# Reshaping a minibinder against an anti-sigma factor antagonist

The target was an anti-sigma factor antagonist from the bacterial family Chromatiaceae, or possibly one domain of that protein. Its binding site was a largely helical, hydrophobic surface, edged by loops and charged side chains.

Target sequence: MILEHHQQQGVDIVHLPARLVMANSAQAREELKQIIVSGNGKVVVDLSATNFMDSSGLAVIVVALEVAHNMQGDLYLTRMSNTIRALFELTRLHTVFQIFDDPASAIEAYQ

Starting sequence of the 65-residue minibinder: HDEIIAEIEEMLENLTDFDEELREENGESVEEYFKGFEKYLKEIKKAIKENPKEIEKRIKEILSQ

Modelled complex:
Amino acid sequence: MILEHHQQQGVDIVHLPARLVMANSAQAREELKQIIVSGNGKVVVDLSATNFMDSSGLAVIVVALEVAHNMQGDLYLTRMSNTIRALFELTRLHTVFQIFDDPASAIEAYQ
Amino acid sequence: HDEIIAEIEEMLENLTDFDEELREENGESVEEYFKGFEKYLKEIKKAIKENPKEIEKRIKEILSQ
Repeated sequence: MILEHHQQQGVDIVHLPARLVMANSAQAREELKQIIVSGNGKVVVDLSATNFMDSSGLAVIVVALEVAHNMQGDLYLTRMSNTIRALFELTRLHTVFQIFDDPASAIEAYQ
Repeated sequence: HDEIIAEIEEMLENLTDFDEELREENGESVEEYFKGFEKYLKEIKKAIKENPKEIEKRIKEILSQ
């Protein structure tokens, strides 16, 4: 598995790898989908380790958001580096997700 | 900032349209996100080519927040 996963307060916390790109995106997409459907639709994606994404990588989290929504849940992002945050803002993907500075705030939003 | 800006520009230049297989596996709402993103990607790449100093200015503004 390339995604690190744990649960806290009924929320699935998923850590993305340093690079989320075409070479690993299909595996990441399947792993994230399985995490979401095995849970309750409350998901937080932690990007603290992530410093590079291409379109295949971006698609992983967009598809995962839809999977969570189909379960009447959601998918929040947290701990984005300045580089990844700039990428999201420049491509306006930041308007698609709820973004939190830290995991505790994102988990609290589900309570 | 100069190294971070170059890294961001590299990622933007390497972005592509989404894979056709993903479109077949997912529903209409994901398709809307993909189409919106791909439209913006074309606009951003054009802006980088035609007005690179303005893109650098936007990146610096984002990084200063």

On one side of the site, target A59, V62 and V63 lay near the charged R29, K33 and E66. On the other, target T83, I84, A86, L87 and L90 offered a mostly nonpolar surface adjoining the loop that carried F52. The binder met the first side mainly with helices 2 and 3, and the second with helices 1 and 4.

All structures and all shifts in binding were computed, not measured. Each round made replacements in the parent sequence, meaning the best design up to that point.

## Round 1: F18→Y, Y33→V and I59→L

With F18→Y, Y33→V and I59→L, the binder was predicted to bind worse. Binder F18 had rested against target S55 and A59, whereas the more polar tyrosine only grazed A59. Valine at position 33 kept target V62 but lost V96, and L59 met target L90 as isoleucine had. Thinner nonpolar contact may explain the decline, though no single replacement could be blamed. The parent sequence was kept.

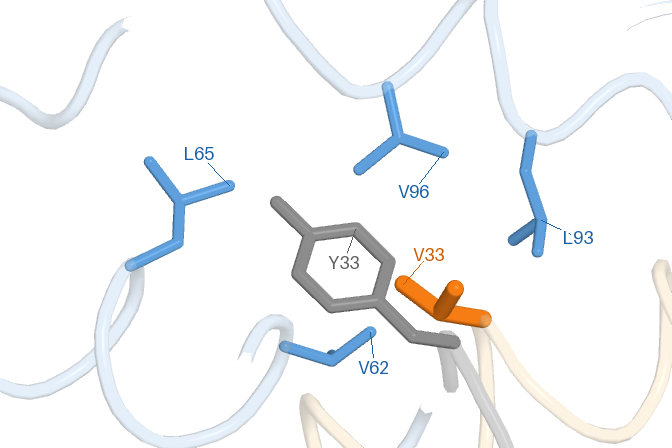
Y33→V is shown near target V62, L65, L93 and V96, with the old side chain gray, the new one orange and target residues blue. Only one of the repeated predictions is pictured each time, with dashes for its possible hydrogen bonds; only those that persist from model to model count as bonds in the text.

## Round 2: I8→M, S29→N and R58→A

The predicted effect of I8→M, S29→N and R58→A was strongly negative. Binder M8 added target L87 to the existing contacts with T83 and A86, and N29 preserved the hydrogen bond to target E66. Position 58 remained marginal, although neighbouring I59 lost target L90. These modest changes did not explain so large a decline, and the variant was dropped.

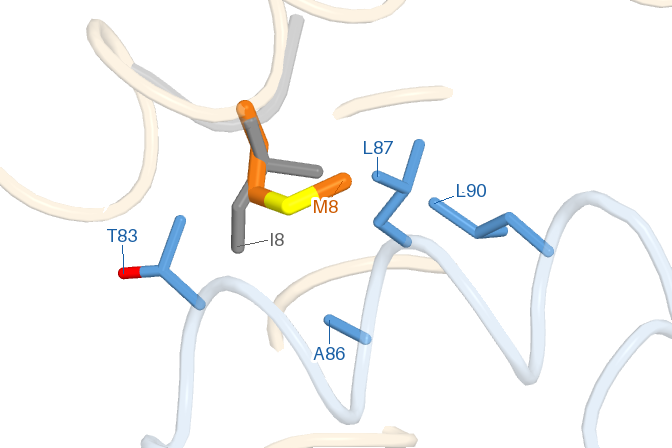
I8→M is shown beside target T83, A86, L87 and L90.

## Round 3: E7→M and Q65→M

Together, E7→M and Q65→M were predicted to diminish binding sharply. Binder E7 had touched target T83, and methionine reached N51 and F52 as well. Position 65 gave up faint contacts with target R85 and E89, while binder L22 lost target R29. The contacts offered no clear cause for the size of the loss, and neither replacement was retained.

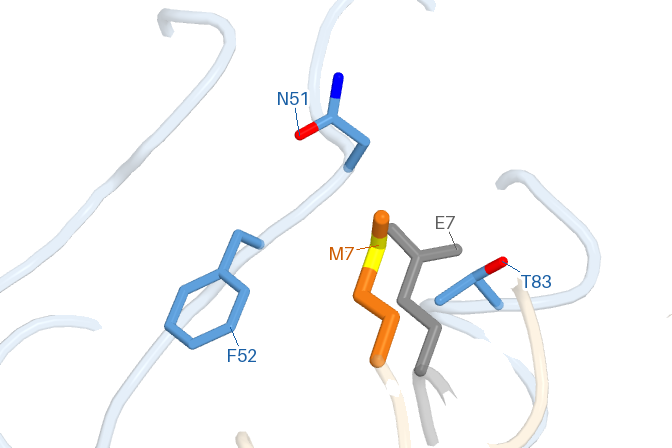
E7→M appears with target N51, F52 and T83.

## Round 4: N14→S and Y33→W

Predicted binding improved with N14→S and Y33→W. Binder S14 lightly brushed target F52 and D54, where asparagine had made no lasting contact. Tryptophan at position 33 kept target V62 and exchanged V96 for L93, and elsewhere binder E10 settled against target F52. The broad indole ring plausibly suited its hydrophobic surroundings, but its share could not be separated from the serine's. Both entered the parent sequence.

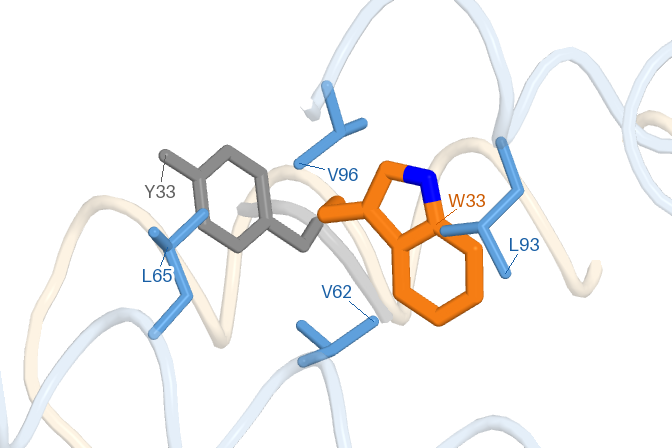
Y33→W is drawn among target V62, L65, L93 and V96.

## Round 5: D19→P and N26→A

D19→P and N26→A left predicted binding essentially unchanged. Binder position 19 had no stable partner in either form. N26 had leaned on target V63, while alanine only skimmed V62, V63 and E66. Binder E25 took up contact with target V63, but F34 and F37 lost target A59 and L58 respectively, so gains and losses may have cancelled. The parent sequence stood.

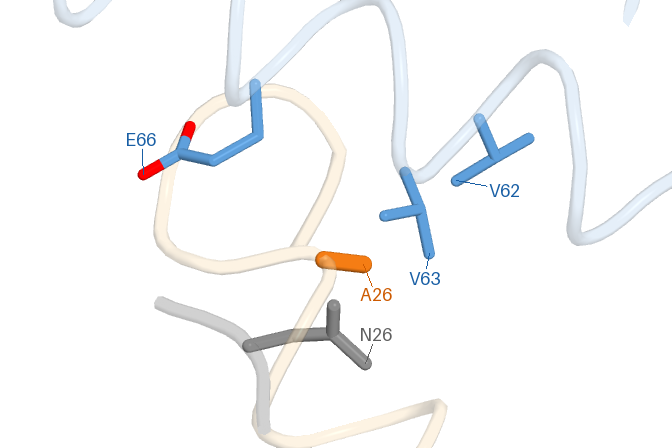
N26→A is shown opposite target V62, V63 and E66.

## Round 6: L22→V, N26→A and V30→A

The combination of L22→V, N26→A and V30→A was predicted to boost binding greatly. Binder position 22 moved from target R29 to A59, and position 30 from target E66 to V96, each trading a charged neighbour for a nonpolar one. A26 again made only glancing contacts, and binder E25 formed a salt bridge with target R29.

Three smaller side chains may have let helices 2 and 3 seat more favorably. Since N26→A had brought no gain alongside D19→P, it was probably not sufficient alone. All three replacements were carried forward.

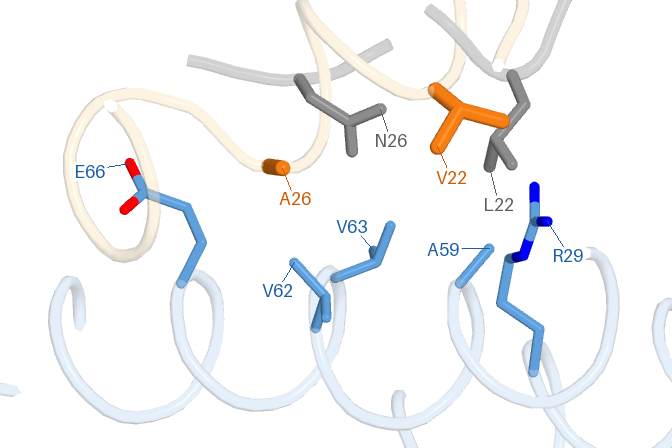
L22→V and N26→A appear with target R29, A59, V62, V63 and E66.

## Round 7: E7→N and W33→V

After E7→N and W33→V, predicted binding was about the same. Binder position 7 lost target T83. W33 had by now been hydrogen-bonded to the backbone of target T91 and in contact with R92, L93 and V96, whereas valine touched V62 and V96. Tryptophan thus seemed dispensable here, perhaps because new contacts compensated, including a salt bridge from binder E25 to target K33. The parent sequence did not change.

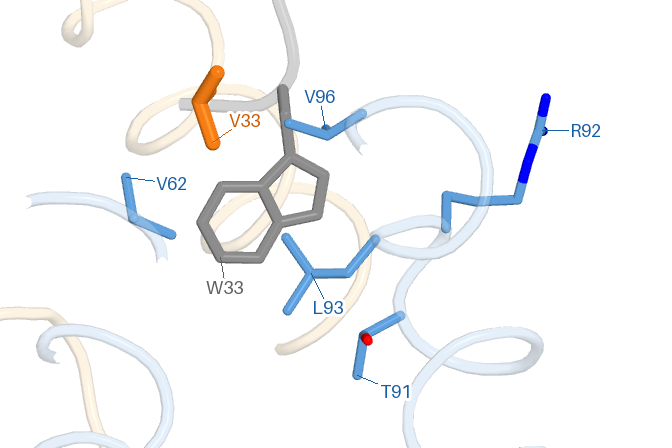
W33→V is shown with target V62, T91, R92, L93 and V96.

## Round 8: I59→F and I62→R

A binder carrying I59→F and I62→R was predicted to bind far worse. Binder I62 had lain against target A86, E89 and L90 while its backbone hydrogen-bonded to R85. Arginine made a salt bridge with target E89 but lost that hydrogen bond, along with A86 and L90. Position 59 turned from a faint contact with target L90 toward N82 and A86. An ion pair was possibly a poor exchange for a nonpolar fit, though the bulky phenylalanine may also have contributed. Both were discarded.

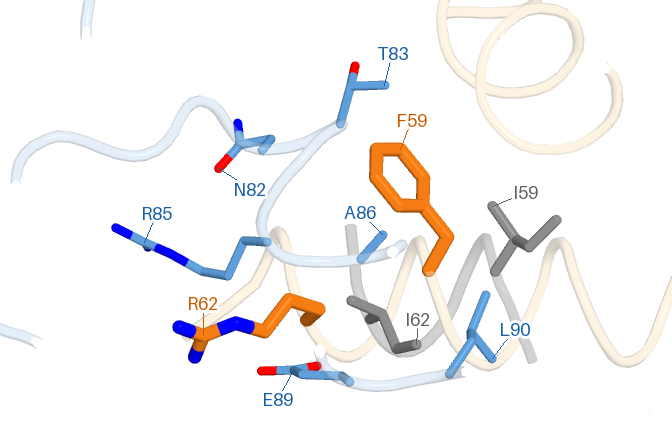
I62→R and I59→F are drawn with target N82, R85, A86, E89 and L90.

## Round 9: M11→R and W33→D

M11→R and W33→D were expected to hurt binding. Binder M11 had nestled among target F52, M53, T83, I84 and L87. Arginine hydrogen-bonded to the backbone of target N51 but lost M53 and I84. Aspartate at position 33 kept only target V96 from the tryptophan's partners and brought a negative charge near target E66. Either charge could have been costly, one through partial burial and the other through repulsion. The parent sequence was retained.

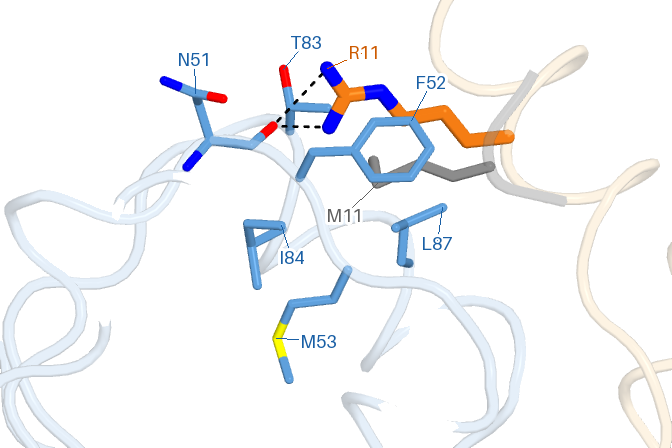
M11→R is shown among target N51, F52, M53, T83, I84 and L87.

## Round 10: E25→D, R58→G and I62→W

Predicted binding was greatly reduced by E25→D, R58→G and I62→W. Binder D25 kept the salt bridge to target R29 and added one to K33. Tryptophan at position 62, like arginine before it, lost target L90 and the backbone hydrogen bond to R85, which suggested that this spot suited the more compact isoleucine. Glycine at position 58 removed slight contacts with target E89 and L90 and may also have loosened helix 4. None was adopted.

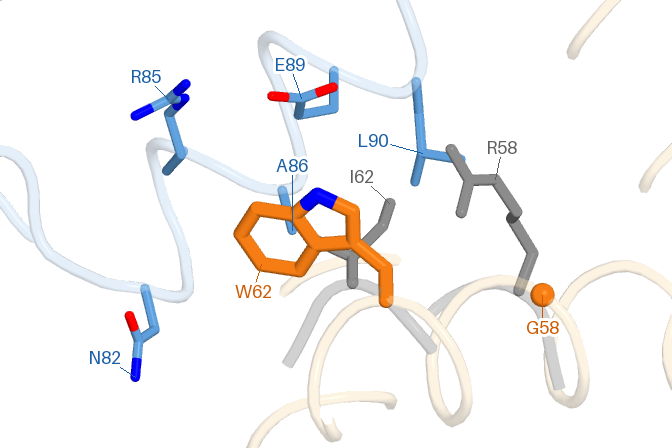
I62→W and R58→G appear beside target N82, R85, A86, E89 and L90.

## Round 11: L15→A, S29→A and L63→M

For L15→A, S29→A and L63→M, the predicted effect was strongly negative. Binder S29 had hydrogen-bonded to target E66 and H69 and touched L65, but alanine, lacking a hydroxyl, scarcely reached E66. Position 15 lost target D54, while M63 still met target N82. The lost polar network was a plausible cause, although the trimmed leucine could have mattered too. The variant was set aside.

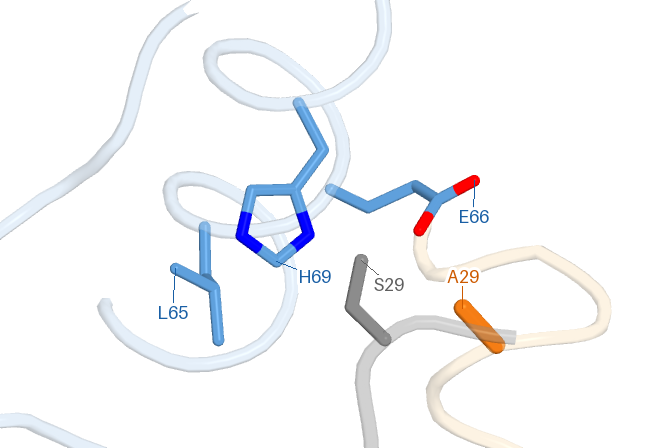
S29→A is shown facing target L65, E66 and H69.

## Round 12: M11→V and L63→T

The pair M11→V and L63→T was predicted to diminish binding severely. Valine at binder position 11 kept target F52 and L87 but lost M53, T83 and I84, whereas T63 preserved the contact with target N82. A short, branched side chain apparently could not span the surface that methionine covered, though threonine's lower helix propensity may have added to the cost. The parent sequence stayed in place.

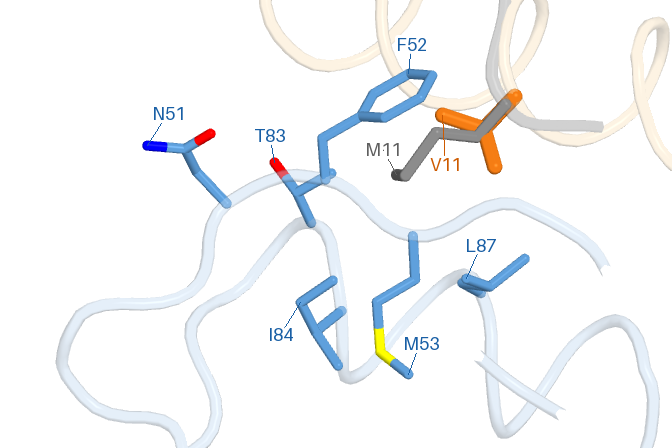
M11→V is drawn with target N51, F52, M53, T83, I84 and L87.

## Round 13: Y40→Q and I48→L

With Y40→Q and I48→L, the design was predicted to bind better. Binder Y40 had hydrogen-bonded to target R92. Glutamine stayed against that arginine but bonded to the backbone of target L90, a less mobile partner that may have suited its amide. Position 48 had no persistent target contact before or after, so any contribution from it was presumably indirect. Both replacements joined the parent sequence.

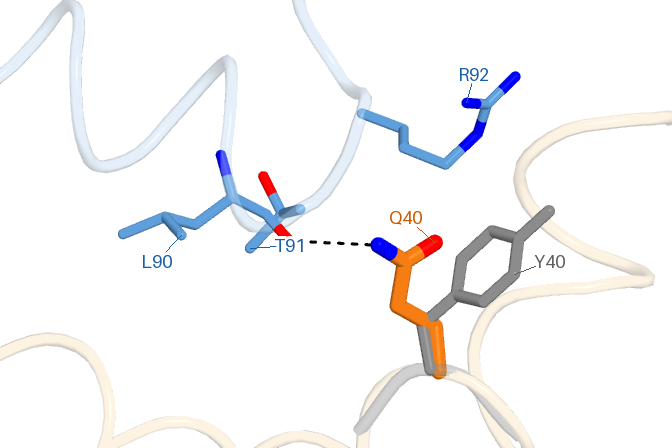
Y40→Q is shown next to target L90, T91 and R92.

## Round 14: H1→D and T16→D

The predicted effect of H1→D and T16→D was roughly neutral. Binder position 1 made no regular contact either way. Position 16 kept its hydrogen bond to target S55, and because that bond used the binder's backbone, the side chain probably mattered little. The replacements were not kept.

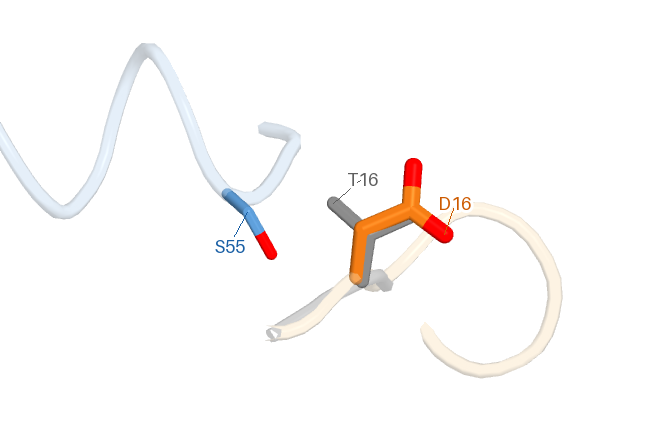
T16→D is shown with target S55.

## Round 15: I4→A and T16→D

I4→A with T16→D left predicted binding about where it was. Binder position 4 only brushed target T83, whether as isoleucine or alanine, and the backbone bond from position 16 to target S55 persisted. Both side chains appeared peripheral, and the parent sequence remained.

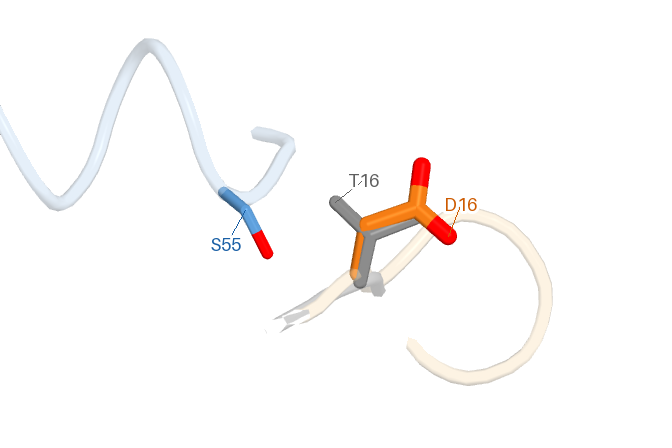
T16→D appears beside target S55.

## Round 16: H1→D, T16→D and D19→P

Predicted binding was reduced with H1→D, T16→D and D19→P. Binder positions 1 and 19 still lacked lasting partners and the bond to target S55 survived, so the contacts did not explain the result. Only D19→P distinguished this variant from that of round 14. Proline may have constrained the loop, but any penalty seemed to depend on context, since round 5 had included it without net loss. The variant was dropped.

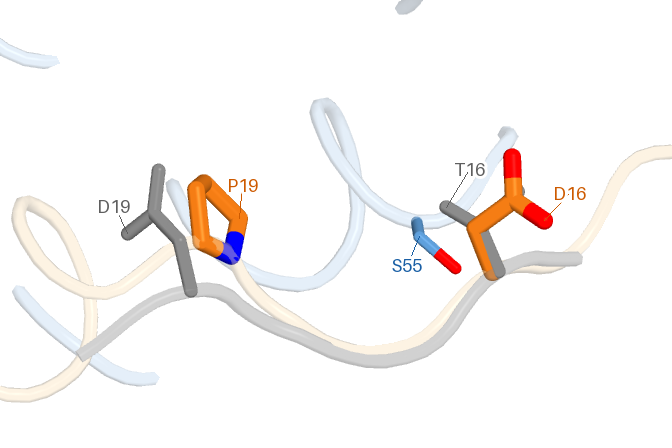
T16→D and D19→P are drawn with target S55.

## The final design

The best design came from round 13 and was predicted to bind far better than the start, with a confidently modelled interface. It carried N14→S, L22→V, N26→A, V30→A, Y33→W, Y40→Q and I48→L.

Final sequence: HDEIIAEIEEMLESLTDFDEEVREEAGESAEEWFKGFEKQLKEIKKALKENPKEIEKRIKEILSQ

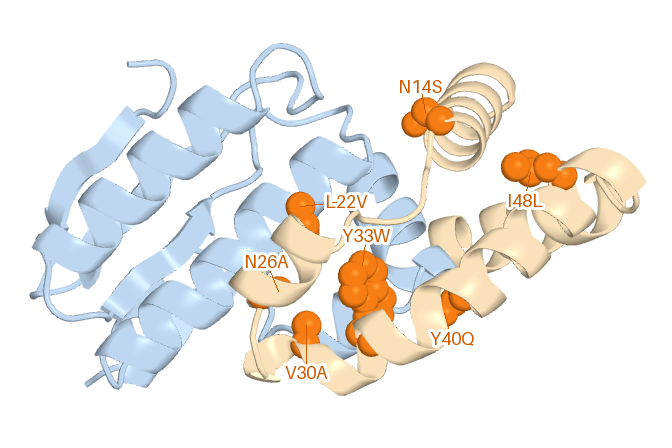
The whole final complex is shown with the target pale blue, the binder pale orange and the side chains that differ from the start as orange spheres.

## What the target asked of a binder

The predictions favored two nonpolar anchors in the binder: a long, flexible methionine at position 11, spanning target F52, M53, I84 and L87, and a compact isoleucine at 62, against target A86 and L90. Across from target A59, V63 and V96, they favored small side chains at binder positions 22, 26 and 30, taken as a set. Position 33 fared best when hydrophobic, with tryptophan retained and valine tolerated in one of two settings.

Around these patches, the favored polar contacts were an acid at binder position 25 for target R29 and K33, a serine at 29 for target E66 and H69, and a glutamine at 40 for the backbone of target L90. Binder positions 1, 4 and 16 appeared tolerant of the replacements tried.

Because replacements came in groups, the warnings remained inferences. The predictions disfavored designs with a charged or shortened side chain at binder position 11, a larger one at 62, an acid at 33 near target E66, or the loss of serine at 29, even when new contacts formed elsewhere.